Designing a minibinder for the Mycobacterium killer suppression protein

The starting design is a 65-residue minibinder that lays two helices, joined by a loop, against the killer suppression protein of Mycobacterium. Every structure and every effect on binding described here is computed rather than measured.

Target: MVGRDYLRGGSEQRGRFGGILIIVSFATPELRLLCEEPKVAKAKLGDDVARLLRARLADLRSADGLLDLPTGNPRIDGDSYLLDLGSSATMRWEPYGRSAKPAENGLLDWGRVNRVKLVQIDRNTR

Starting design: MSKKEKKKEEEKKKKKKKYKKAIERKEKRLEELLESGAGDDPDDMEEIIELIDNIIFLYIKMKNL

A model of the two together, with the target as the first chain:
Amino acid sequence: MVGRDYLRGGSEQRGRFGGILIIVSFATPELRLLCEEPKVAKAKLGDDVARLLRARLADLRSADGLLDLPTGNPRIDGDSYLLDLGSSATMRWEPYGRSAKPAENGLLDWGRVNRVKLVQIDRNTR
Amino acid sequence: MSKKEKKKEEEKKKKKKKYKKAIERKEKRLEELLESGAGDDPDDMEEIIELIDNIIFLYIKMKNL
């Protein structure tokens, strides 16, 4: 039976309800504008950070899970998920929607979080 | 074509394939929500709106590779 696993796929065939995927949203209209308008991002964050921002957004929107991102030093800090924008800034994301429910032990299962919203971008000290 | 240019081109191909796969998965999820009558649940409506936004972003990103 070679149906769905003929190759590389790893297409992660999903049942009729589809698969786990990451959906990105933004906590405020201002953050959405920052992330969706390159001119605003460049004015506020500088050219380099703005470029990284769009790259990390693409990484998140195309990832199979939050812990699988290839760059940005993905990590958990309490109830937040952090992604770096190079050495100068860090994005703070929070889960939302149904995927934000804690497990029975009161801890969030980050491997099952599939909806995150950007809550702030912090400038790092070096 | 240099080694560096070949590696860069290969990375673009991998990204394009990844974005296309993500778009297809999100489109499938969107279709499921629309078929189930998702307008009855505000959380599902929010997910529909966000899926559309995410798909458009990925499409533009993929076309600009």

The binder's first helix rests on target L21, A58 and S62. Its second follows the target strand containing I23, V24 and S25 and continues past target R61. Around the loop, binder D41, D43, D44 and E46 form an acidic cluster facing target R98 and R115. Each mutant is made from the baseline, the best design so far.

1. Q: How does R29E/E46L bind compared with the baseline? A: Far more weakly, by prediction. In the baseline, binder R29 in the first helix leans on target L21, and binder E46 in the second forms a salt bridge with target R115. The mutant cannot be placed reliably on the target. Leucine cannot keep that bridge, but the charge reversal at binder position 29 may share the blame.

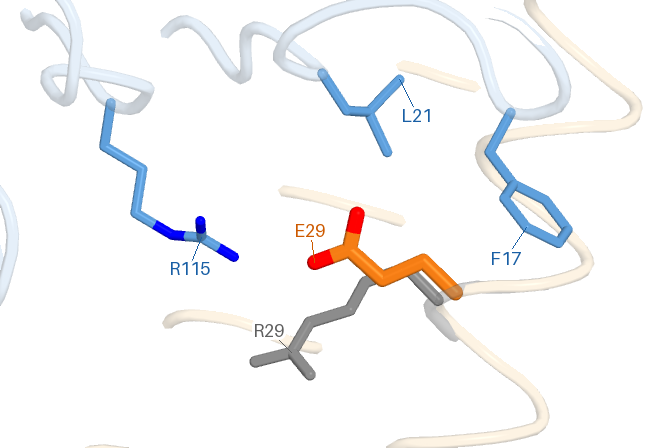
R29E beside target F17, L21 and R115, with the old side chain gray, the new one orange and target residues blue. These views use one predicted model apiece and draw its polar contacts as dashes; the description keeps to bonds found in a majority of the models.

2. Q: Would N54F/L58M make the binder better? A: Probably not; predicted binding is far worse. Binder N54, in the second helix, nestles among target I23, V24 and R61, hydrogen-bonding to that arginine and the valine's backbone. Binder L58 also touches target R61. No dependable pose emerges for the mutant. Phenylalanine is bulkier and lacks the bonding amide, a plausible cause, though methionine's effect cannot be separated.

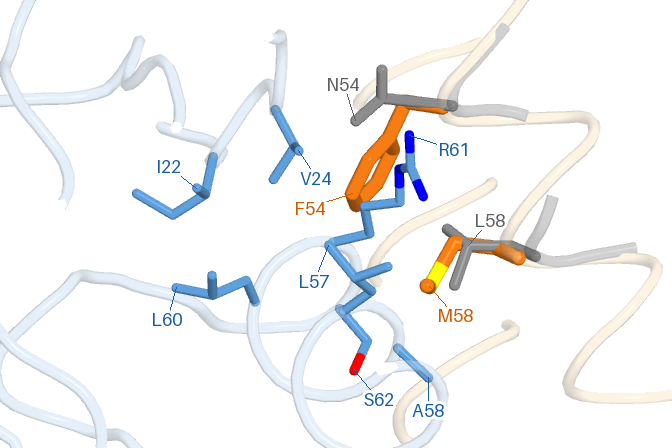
N54F/L58M laid onto the earlier design's pose, near target V24, A58 and R61.

3. Q: Is binding preserved in R29L? A: No, it is predicted to fall. Binder R29 lies against target L21, so a hydrophobic replacement seems reasonable, yet the mutant's placement becomes uncertain. Arginine's charge or reach may matter in a way that this contact does not reveal.

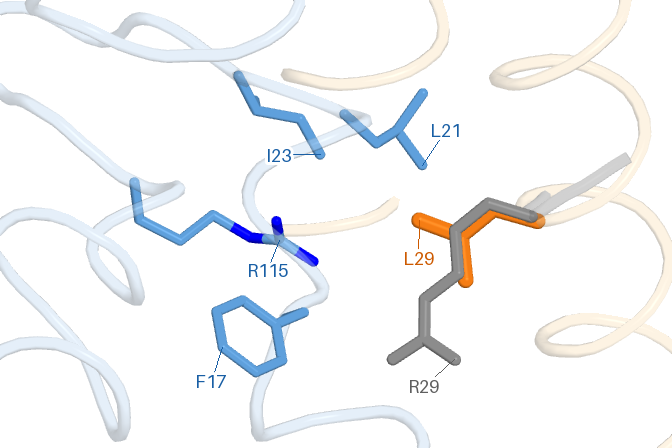
R29L with target F17, L21, I23 and R115.

4. Q: What's the verdict on R29K? A: Neutral, with computed binding about the same. Lysine rests on target L21 as arginine does. Taken with the leucine and glutamate mutants, this suggests that a long, positively charged side chain suits the position. The baseline keeps arginine.

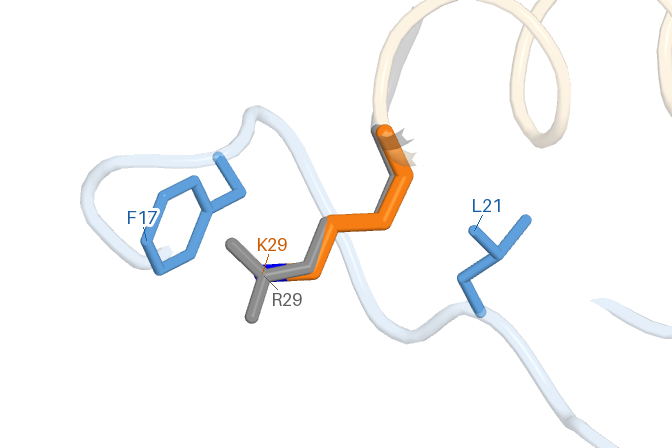
R29K next to target F17 and L21.

5. Q: Is D43W worth making? A: Probably not; binding is predicted to weaken. Binder D43, near the start of the second helix, forms salt bridges with target R98 and R115. With tryptophan, the binder has no clear seat on the target. The likely reading is that a large, neutral ring cannot replace a small acid beside these arginines.

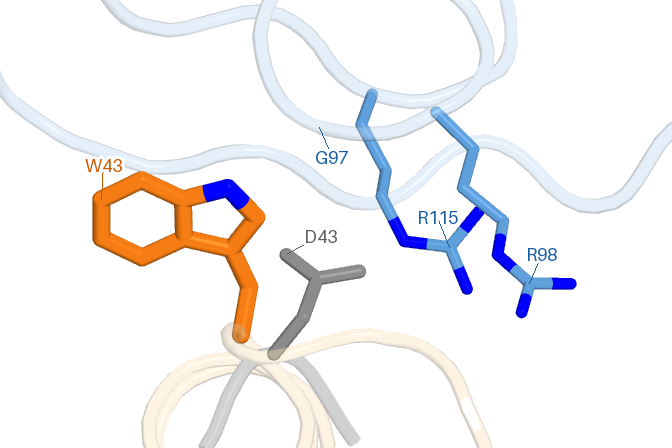
D43W near target G97, R98 and R115.

6. Q: How would E47P/E50Y change the interaction? A: It is expected to weaken it greatly. In the second helix, binder E47 touches target I23, and binder E50 hydrogen-bonds to target S25. The mutant's pose is too uncertain to show new contacts. Proline may distort the helix and tyrosine may crowd the target strand, but neither mutation is tested alone.

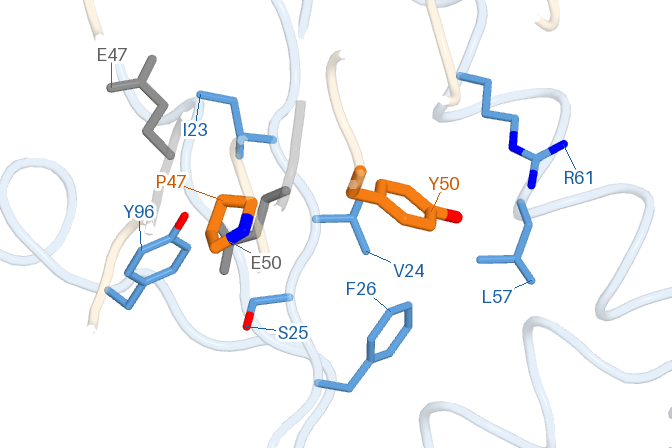
E47P/E50Y with target I23, V24, S25 and Y96.

7. Q: How does R25V bind relative to the baseline? A: About equally well, as modelled. Binder R25, in the first helix, touches target L21, hydrogen-bonds to the backbone of target I20 and forms a salt bridge with target D64. Valine instead sits against target F17, I20 and L21. Elsewhere, binder E46 meets target Y96, and binder K26 loses its packing against target R61. Hydrophobic contact may offset the lost polar bonds. The mutation is not kept.

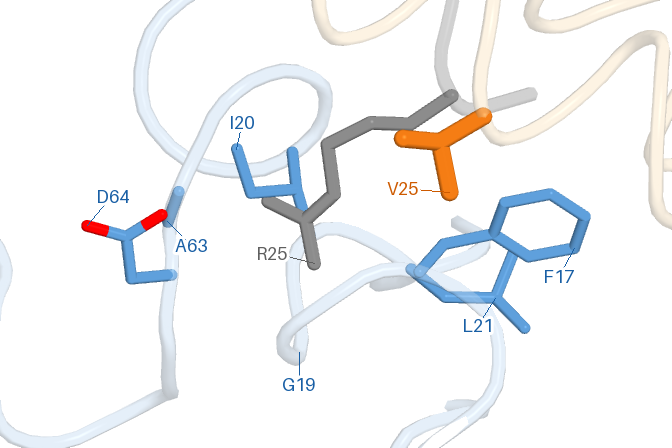
R25V among target F17, I20, L21 and D64.

8. Q: Would E32R/L58R improve the binder? A: Probably not; it looks far worse in prediction. Binder E32, in the first helix, has no lasting target contact, while binder L58 lies against target R61. The mutant finds no convincing pose. Repulsion between binder R58 and target R61 is a reasonable suspicion, although E32R could contribute.

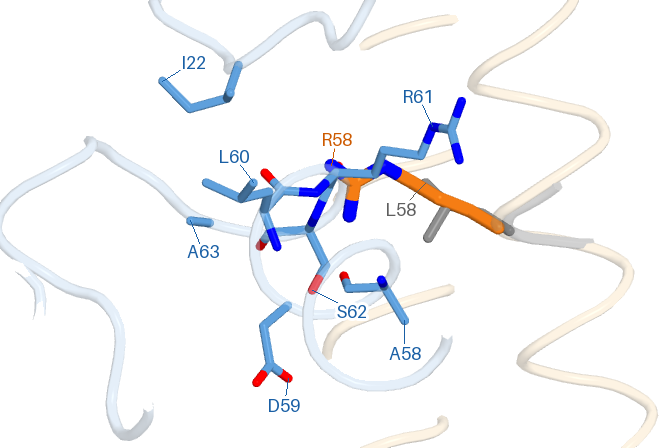
L58R laid onto the earlier design's pose, beside target A58, R61 and S62.

9. Q: Does A22V preserve binding? A: No, modelled binding is reduced. Binder A22 sits where the first helix meets target S62, and with valine the complex is no longer well defined. The branched side chain may be too large for this spot, and it also favors helices less than alanine does.

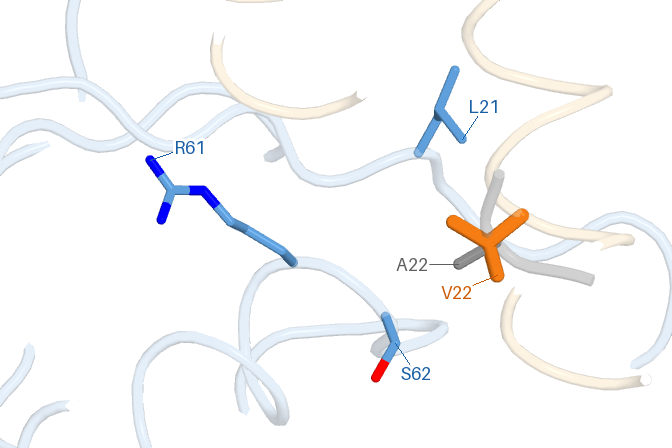
A22V with target L21, R61 and S62.

10. Q: What's the verdict on E50D? A: Favorable, with a large predicted gain. Binder E50 touches and hydrogen-bonds to target S25, whereas aspartate, one methylene shorter, does both with target Y96. Binder E46 now touches that tyrosine too, and binder E47 gains a salt bridge with target R98. The shorter acid may let the second helix settle better. That apparently outweighs binder R29 approaching the like-charged target R98 and binder K26 losing its packing against target R61. E50D becomes the baseline.

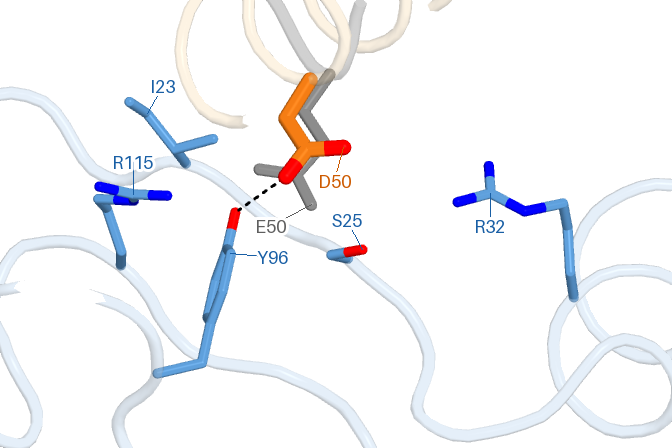
E50D among target S25, R32, Y96 and R115.

11. Q: Is K4L/K61D worth making? A: Probably, yes; a gain in binding is predicted. Binder position 4, early in the first helix, has no steady target contact with either side chain. Binder position 61, late in the second, touches target A58 before and after. Binder F57 shifts from target L57 and A58 toward target E36, and binder N54 loses its hydrogen bond to target R61. These contacts do not explain the gain. An acid may suit the nearby target R54 and R61, but neither mutation can be credited alone. Both join E50D in the baseline.

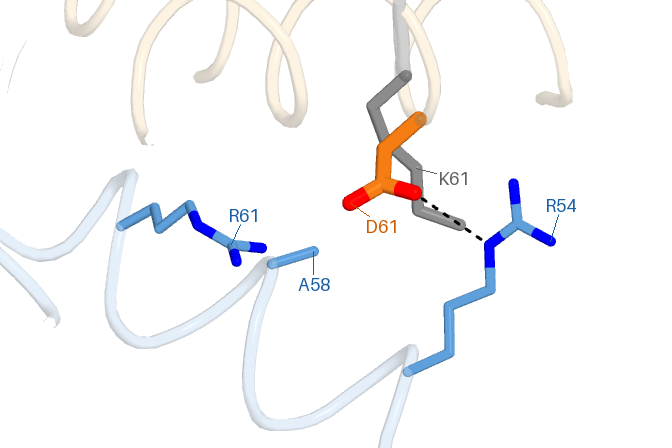
K61D near target R54, A58 and R61.

12. Q: How would K26E change the interaction? A: It would weaken it sharply, according to the prediction. Binder K26 reaches from the first helix across target L21 and hydrogen-bonds to the backbone of target I22 and R61. The mutant has no trustworthy placement. Lysine can donate hydrogen bonds to backbone carbonyls and charged glutamate cannot, which probably explains the loss.

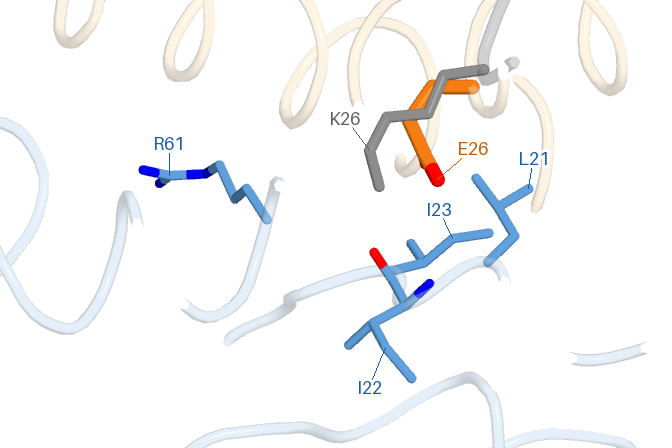
K26E laid onto the earlier design's pose, with target L21, I22, I23 and R61.

13. Q: How does K21R bind compared with the baseline? A: It is predicted to bind much as the baseline does. Neither lysine nor arginine at this first-helix position makes a steady target contact, and the charge is conserved, so the interface presumably feels little difference. Lysine stays.

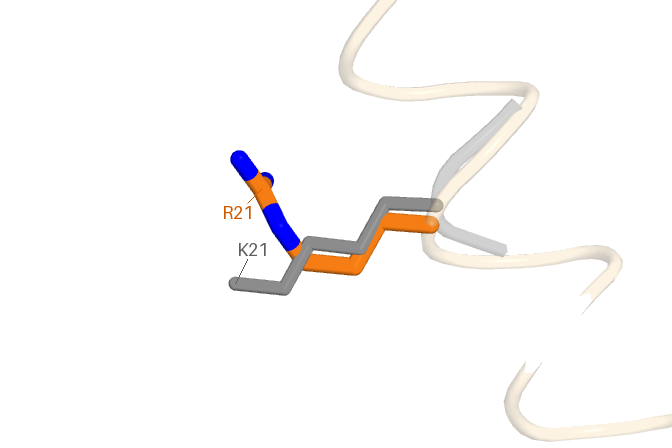
K21R, with no target residue close enough to be drawn.

14. Q: Would D41E make the binder better? A: Probably not; computed binding looks unchanged. Binder D41, in the loop, forms a salt bridge with target R98. Glutamate gives this up, while binder D43 gains a contact with target G97. The bridge may be dispensable because binder D43 and D44 still pair with the same arginine. The baseline stands.

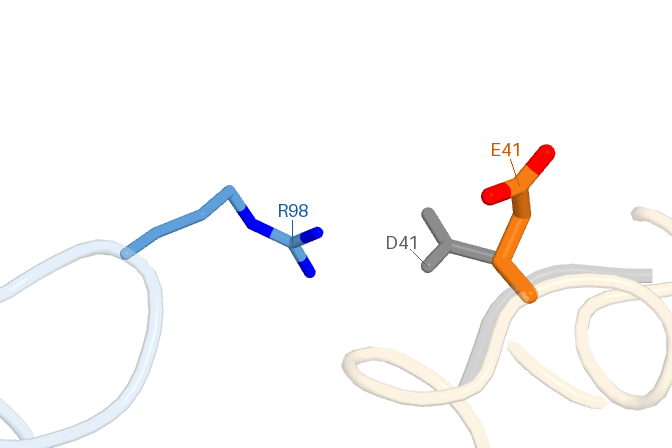
D41E and target R98.

15. Q: Is binding preserved in K26Y/S36A? A: No, it is expected to drop. Tyrosine keeps lysine's contact with target L21 and its hydrogen bond to the backbone of target I22. It adds packing against target I23 and R61 but loses the bond to that arginine's backbone. Binder position 36, in the first helix, has no steady contact either way. Binder R25, D43 and N54 gain hydrogen bonds, yet binder Y19 and A22 leave target S62, and binder N54 leaves target I23. The ring may nudge the helices out of place, though S36A cannot be excluded. Neither mutation is kept.

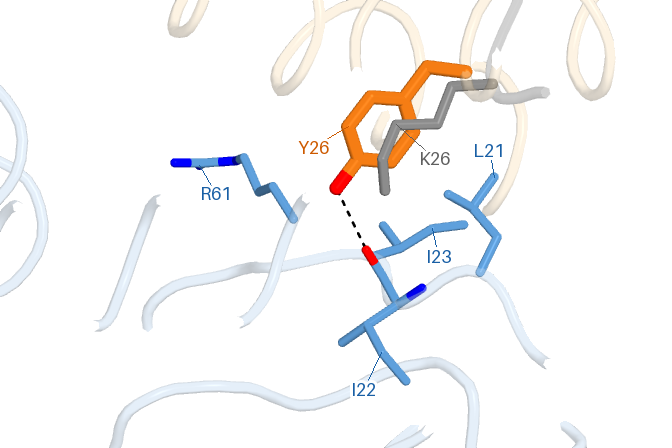
K26Y beside target L21, I22, I23 and R61.

16. Q: What's the verdict on F57Q? A: Neutral; predicted binding hardly moves. At this second-helix position, glutamine touches target E36 and R61 just as phenylalanine does, suggesting that these charged neighbors do not require an aromatic ring. The baseline keeps phenylalanine.

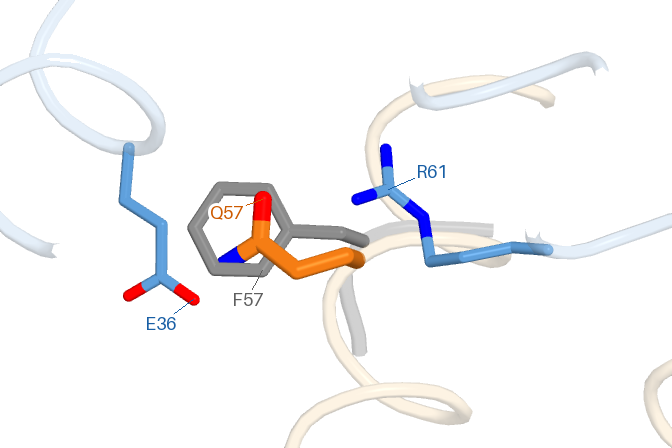
F57Q with target E36 and R61.

The best design overall is K4L/E50D/K61D, which has a confidently modelled interface and is predicted to bind far better than the start.

Final design: MSKLEKKKEEEKKKKKKKYKKAIERKEKRLEELLESGAGDDPDDMEEIIDLIDNIIFLYIDMKNL

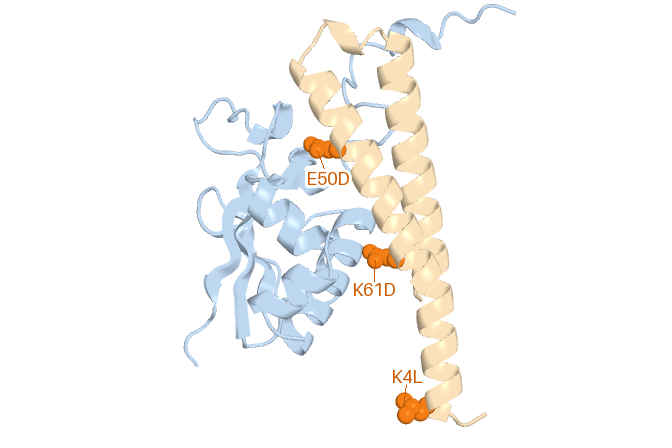
The final complex, with the target pale blue, the binder pale orange and the side chains of K4L/E50D/K61D as orange spheres.

What does this target want from a binder? In the second helix, the predictions most clearly favor a short acid at binder position 50, which in the final model hydrogen-bonds to target S25 and Y96 and pairs with target R32. They also favor an acid at binder position 43, facing target R98 and R115. In the binder's first helix, they favor a small residue at 22, lysine at 26 to bond with the target backbone, and lysine or arginine at 29. Paired mutations give less certain support to keeping binder E46, E47, N54 and L58, and to adopting K4L/K61D.

Binder positions 21, 25, 41 and 57 tolerate the replacements tried. On the binder, the predictions argue against extra bulk at 22, an acid at 26, leucine at 29 and a large ring at 43. More tentatively, they also disfavor proline within the second helix, aromatic rings at 26, 50 or 54, and a positive charge at 58, beside target R61.